The target was a phage-barnase-EndoU-colicin E5/D-RelE-like nuclease 3 domain-containing protein from Arcobacteraceae, possibly just one domain of it. The site of interest lay across its strands and took in nearby loop and helical residues.

Target sequence: MTLEEFIDFSLKSNTITEIFELRIKEEACKAIKKHTKLNICEYKFIIQEEYIRHVKNKHEEDLYYLSKIPEILNSFSSVEKSLTRNTQTGQTDVSLVFRKEFNDGIVRMVALRVIKTKILSLKTLFRQ

Starting minibinder, 64 residues: QNVDGYSPATKERMIMGLARSVLNADSYEEAKAYYDILDYYFGEIDKEIIEIASLFVEEHKENQ

Computed backbone of the complex, before any changes:
């Protein structure tokens, strides 16, 4: 299944959670380590269907850029880390915030780092 | 020193500020210094943040 097919399936389905995996290229994980000090080279990038639907629900005008996730992940313009606490659950999360400059604007992609399972999980994506 | 006189909102800002300083430190030594401050003032109050911050310190040590 291609990423584009997974996005299409996710947007048409409301009842099943499937996962799409993307490889993090060696050059990208080295750049992430250089700029953020986080070593994620053994990590996988995970896209869950529910976060595809989240982007539609919150940022419908930016759905086109979901197909650009591999480019944003592997050839970003900048990356930084963010620490937040969810006030409802008390859970503290470390995220990576990727930015990629496209001809028509800058796209921000936020991915949660999960140390125990060695994944980066897509949380949201939108044009700034 | 004793932090019991601060409001819960003020304590939260102090805790998260110190935790971000540990995460964003430029070296292991800097991360450890912020961690020690966080642990000294808030270690008995917020044990979860101490566990998370200790993982940040370990990452800085591994990156040396």

Nothing here was measured; every structure and outcome was computed. A script chose the edits and applied them to the current lead, meaning the best design up to that point.

## Trial 1: positions 12 and 48

The binder's edits were glutamate 12 to glutamine in helix 1 and glutamate 48 to tyrosine in helix 3. The starting design could not be placed reliably on the target, so neither glutamate had known partners. The predicted call on the pair: worse. The variant's placement was also uncertain, and neither edit could be blamed separately.

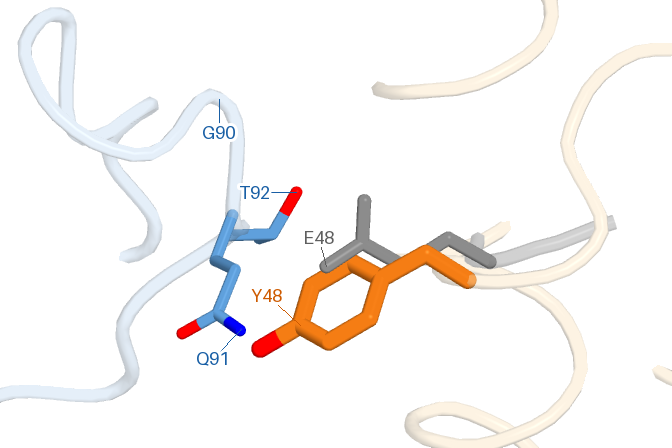
Glutamate 48 to tyrosine near target Gly90, Gln91 and Thr92, with the old side chain in gray, the new one in orange and target residues in blue. Only one of the repeated predictions is pictured each time, with dashes for its possible hydrogen bonds; the text goes by what most predictions agree on, which may be fewer bonds.

## Trial 2: position 55

The edit was leucine 55 to phenylalanine in helix 3, where no contacts could be assigned. Introduced into the current lead, it produced essentially no change in predicted binding. The larger aromatic side chain left the binding mode unresolved, and it was not kept.

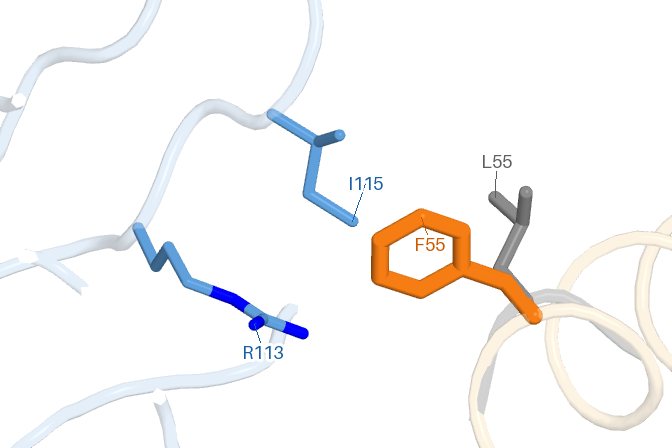
Leucine 55 to phenylalanine, with target Arg113 and Ile115.

## Trial 3: position 49

Isoleucine 49 to leucine moved the branch point of a helix 3 side chain whose partners were unknown. The model suggested that this hindered recognition of the target. There was no dependable complex to explain why, and isoleucine stayed.

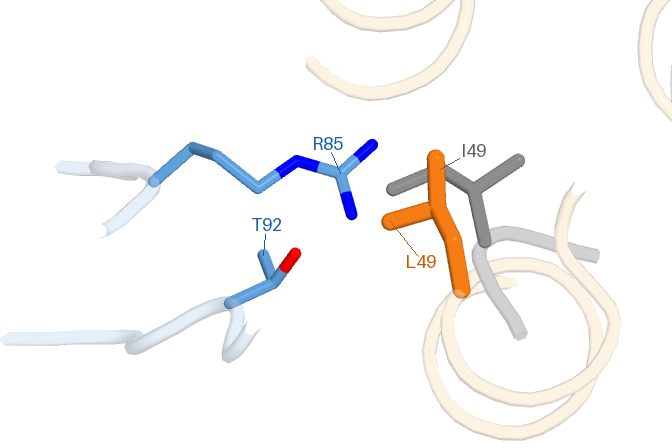
Isoleucine 49 to leucine, with target Arg85 and Thr92.

## Trial 4: position 23

Leucine 23 to alanine trimmed a helix 1 residue, also without established contacts, to a methyl group. With alanine in place, the binder was predicted to underperform the current lead. Losing hydrophobic surface may have mattered, but neither design was placed well enough to show that.

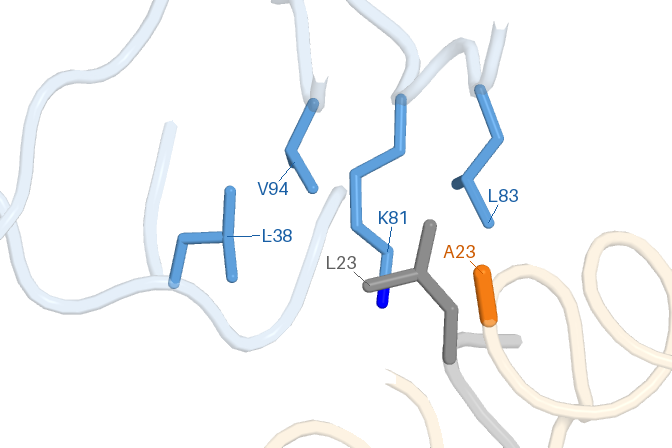
Leucine 23 to alanine, with target Leu38, Lys81, Leu83 and Val94.

## Trial 5: positions 16 and 24

This trial paired methionine 16 to valine with asparagine 24 to tryptophan, both at helix 1 positions with undetermined partners. So edited, the binder was expected to bind about as before. Its orientation remained uncertain, and two neutral edits could not be told from two that cancelled. Neither was kept.

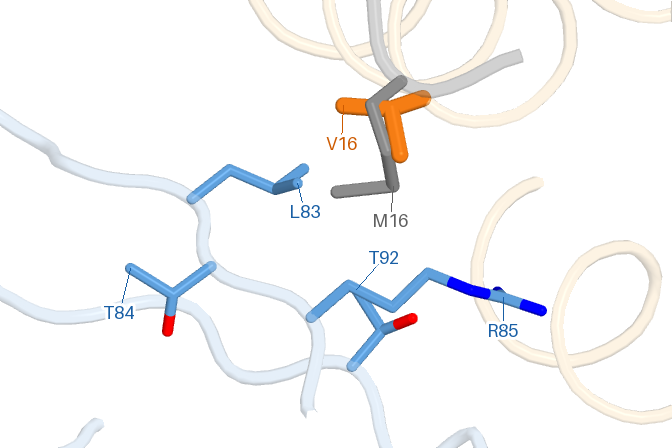
Methionine 16 to valine, with target Leu83, Thr84, Arg85 and Thr92.

## Trial 6: position 39

Aspartate 39 to glutamate lengthened an acidic helix 2 side chain with no known target partner. According to the prediction, this made the binder no better or worse at holding the target. No clear binding mode emerged, and the starting design remained the current lead.

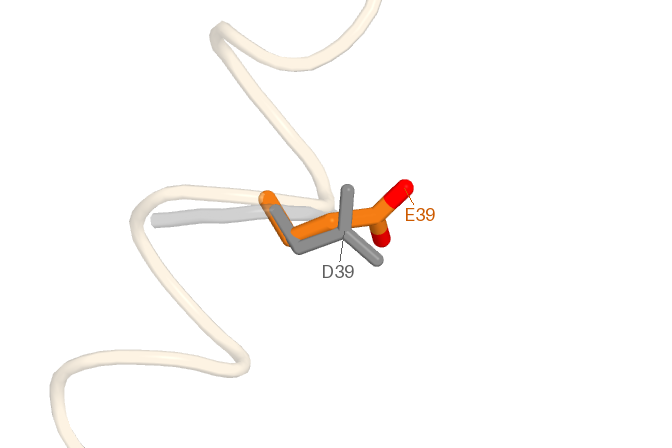
Aspartate 39 to glutamate, with no target residue near enough to draw.

## Trial 7: position 56

Phenylalanine 56 to leucine replaced a helix 3 ring, whose contacts were undefined, with a smaller aliphatic group. The computed verdict: better. The complex could now be modelled with confidence, and Leu56 just grazed target Leu83, Val94 and Arg113.

Such light contact suggested that the benefit came from removing bulk, perhaps letting the helix settle against the target. Leu56 was carried forward.

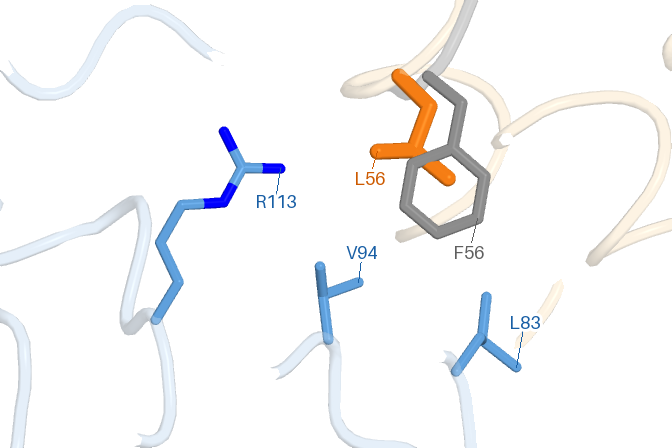
Phenylalanine 56 to leucine, with target Leu83, Val94 and Arg113.

## Trial 8: glutamine at 59

Glutamate 59 to glutamine neutralized a helix 3 residue that formed a salt bridge with target Arg113. Made in the current lead, the edit produced a large loss in predicted binding, and the binder no longer had a reliable placement. Glutamine has nearly the shape of glutamate and can still hydrogen bond, so the missing negative charge was the likely cause.

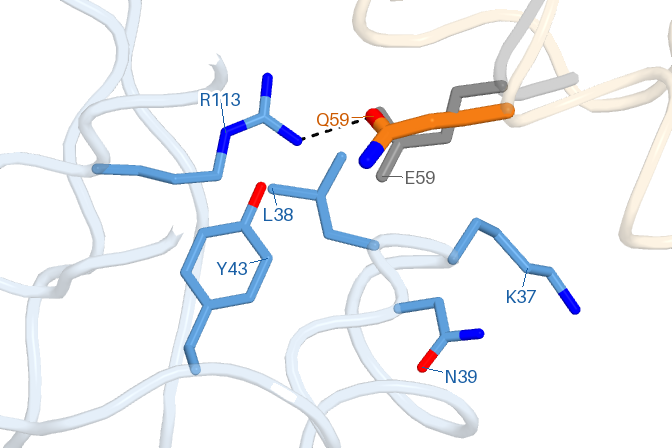
Glutamate 59 to glutamine, with target Lys37, Leu38, Asn39, Tyr43 and Arg113.

## Trial 9: isoleucine at 59

Glutamate 59 to isoleucine exchanged that same partner of target Arg113 for a branched hydrocarbon. The model suggested that this severely hindered recognition of the target, and it gave no trustworthy complex. Both a polar and a nonpolar replacement had now fared badly, strengthening the case for the salt bridge. Glu59 stayed.

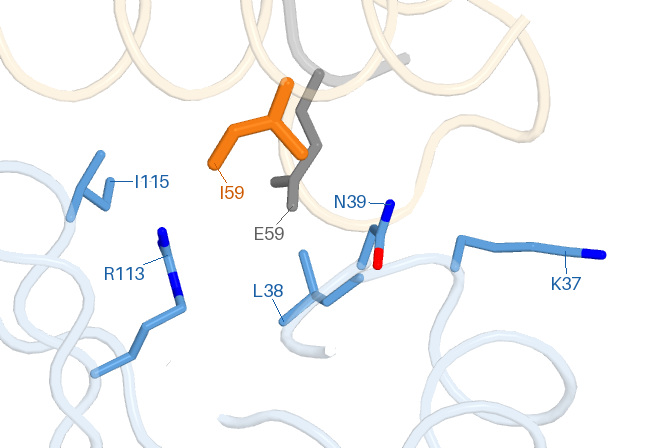
Glutamate 59 to isoleucine, with target Lys37, Leu38, Asn39, Arg113 and Ile115.

## Trial 10: positions 46 and 48

The edits were aspartate 46 to serine and glutamate 48 to leucine. Asp46, in the loop before helix 3, formed a salt bridge with target Arg85. Glu48 rested against target Gln91 and hydrogen bonded to the backbone of target Thr92.

With both edits in place, the binder fell far short of the current lead in the prediction, and its position became uncertain. Neither new side chain could form a salt bridge, nor could leucine's hydrogen bond. Lost polar contacts were thus a plausible cause, though each edit's share was unknown.

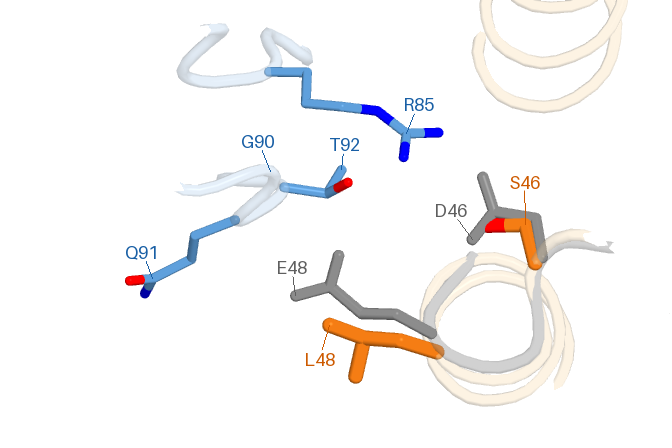
Aspartate 46 to serine and glutamate 48 to leucine, overlaid on the earlier design's pose, with target Arg85, Gly90, Gln91 and Thr92.

## Trial 11: arginine at 49

Isoleucine 49 to arginine replaced a side chain that lay against target Thr92. Carrying this edit, the binder was expected to bind far less readily, and no new contacts could be trusted. A long, positive side chain may have been crowded here or repelled by nearby target Arg85. The edit was dropped.

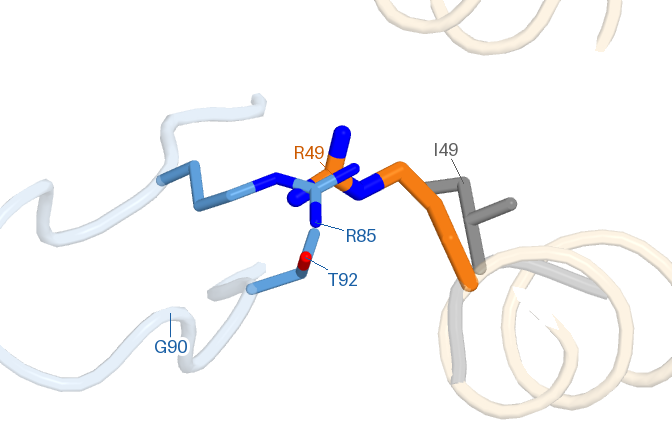
Isoleucine 49 to arginine, overlaid on the earlier design's pose, with target Arg85, Gly90 and Thr92.

## Trial 12: asparagine at 48

Glutamate 48 to asparagine put a shorter, neutral residue in place of the one touching target Gln91 and the Thr92 backbone. According to the prediction, this made the binder better at holding the target.

Asn48 kept both contacts and added hydrogen bonds to target Gln91 and Thr92. An amide can both donate and accept hydrogen bonds, which probably suited these uncharged polar partners. The gain came despite losses in helix 1, where binder Met16 left target Thr84 and binder Ala19 left target Leu83. Asn48 joined the current lead.

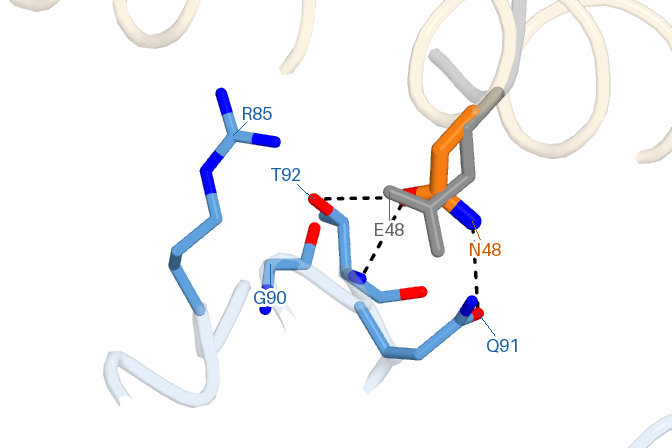
Glutamate 48 to asparagine, with target Arg85, Gly90, Gln91 and Thr92.

## Trial 13: phenylalanine at 46

Aspartate 46 to phenylalanine placed an aromatic ring at the loop position that paired with target Arg85. The predicted call: worse. The binding mode became unclear. Rings can stack against arginine, but any such interaction apparently did not make up for the salt bridge, and the edit was discarded.

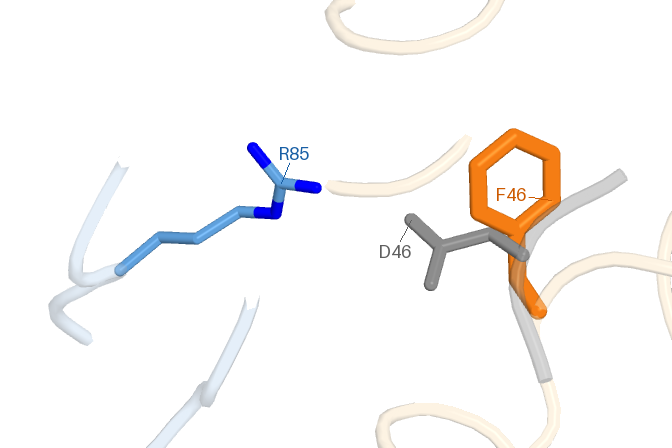
Aspartate 46 to phenylalanine, with target Arg85.

## Trial 14: methionine at 46

Aspartate 46 to methionine offered target Arg85 a flexible, nonpolar neighbor in place of its acidic partner. Introduced into the current lead, it produced a large loss in modelled binding and left no dependable placement. Serine, phenylalanine and methionine all lacked the negative charge, which pointed to that as the feature that mattered, although serine was never tried alone. Asp46 stayed.

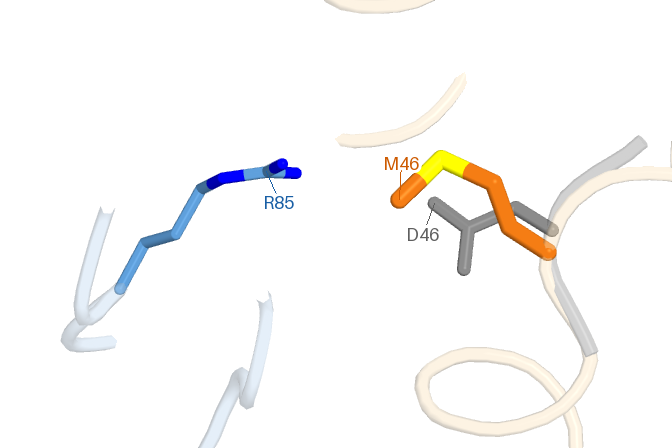
Aspartate 46 to methionine, with target Arg85.

## Trial 15: positions 23 and 52

This trial combined leucine 23 to tyrosine in helix 1 with isoleucine 52 to valine in helix 3. Leu23 sat against target Lys81, Ser82 and Val94 and made a backbone hydrogen bond to Lys81, while Ile52 touched target Thr92. The model suggested that the pair greatly enhanced recognition of the target.

Tyr23 retained leucine's contacts, reached target Leu38 and Leu83, and hydrogen bonded to target Arg113 and the Ser95 backbone. Val52 still touched Thr92. Elsewhere, binder Met16 regained target Thr84, binder Leu55 shifted from target Ile115 to Lys116, and binder Asn63 lost a hydrogen bond to the backbone of target Lys37.

A broad ring with a polar tip plausibly suited this partly hydrophobic, partly polar patch. However, neither edit was tested alone, so the credit belonged to the pair, and both were carried forward.

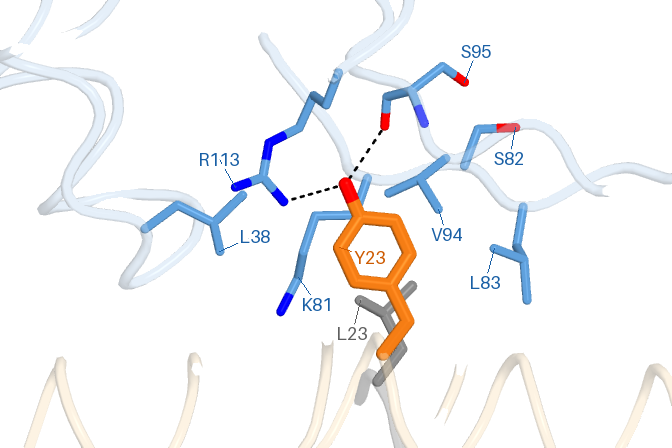
Leucine 23 to tyrosine, with target Leu38, Lys81, Ser82, Leu83, Val94, Ser95 and Arg113.

## Trial 16: threonine at 49

Isoleucine 49 to threonine made the side chain resting on target Thr92 smaller and polar. With threonine in place, the binder was predicted to outperform the current lead.

Thr49 hydrogen bonded to target Arg85 and Thr92. Binder Ala19 and Leu56 gained contact with target Leu83 and Ile115, respectively, while binder Met16 again left target Thr84. Binder Asn48 lost a hydrogen bond to Thr92 but kept the one to its backbone.

Threonine branches at the beta carbon, as isoleucine does and leucine and arginine do not. It probably preserved a compact fit while adding a useful hydroxyl, and it was kept.

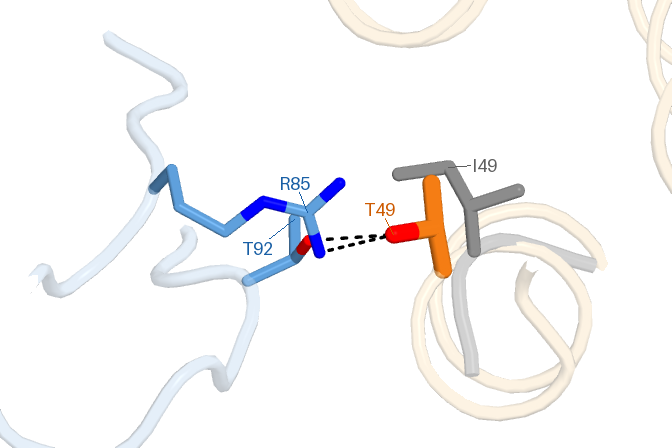
Isoleucine 49 to threonine, with target Arg85 and Thr92.

## Trial 17: positions 52 and 56

The edits were valine 52 to leucine and leucine 56 to threonine, a turn apart on helix 3. Val52 touched target Thr92, and Leu56 lay against target Val94 and Ile115. So edited, the binder was expected to bind much less readily, and its placement was no longer reliable. Leucine may have fitted poorly against Thr92, or threonine may have been too small and polar for its hydrophobic neighbors. The effects could not be separated, and neither edit was kept.

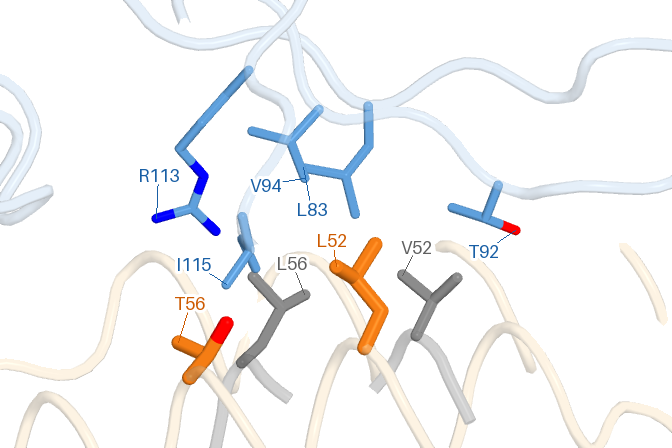
Valine 52 to leucine and leucine 56 to threonine, with target Leu83, Thr92, Val94, Arg113 and Ile115.

## The resulting design and the target's preferences

The best design came from trial 16 and differed from the start by Tyr23, Asn48, Thr49, Val52 and Leu56. It was predicted to bind far better than the starting design, through a confidently modelled interface.

Final sequence: QNVDGYSPATKERMIMGLARSVYNADSYEEAKAYYDILDYYFGEIDKNTIEVASLLVEEHKENQ

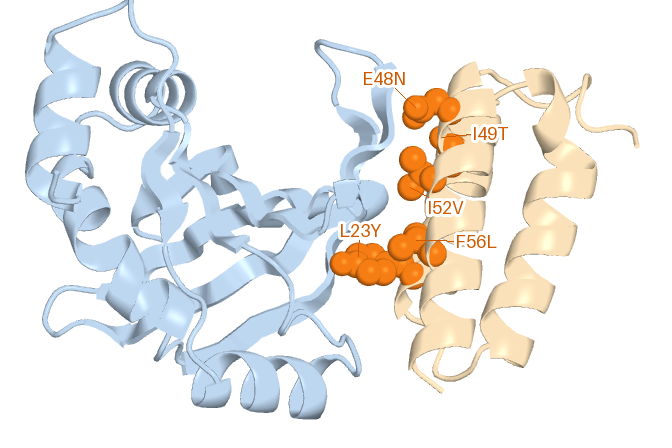
The whole final complex, with the target in pale blue, the binder in pale orange and side chains that differ from the start as orange spheres.

The predictions favored acidic partners for the target's arginines, most clearly binder Asp46 for Arg85 and binder Glu59 for Arg113. Binder Glu12, Asp26 and Glu51 also formed salt bridges, with target Arg85, Lys37 and Lys116 respectively, though none was tested alone. Around target Arg85, Gln91 and Thr92, short, neutral hydrogen bonding side chains did best, namely asparagine at binder position 48 and threonine at 49.

For packing, the predictions favored tyrosine at binder position 23 together with valine at 52, and a medium-sized aliphatic residue at 56. In support, binder Met16, Ala19 and Arg20 gathered around target Leu83, and binder Leu55 lay against target Lys116. The changes to avoid were removing the negative charge at 46 or 59, cutting 23 back to alanine, placing leucine or arginine at 49, keeping phenylalanine at 56, and combining leucine at 52 with threonine at 56.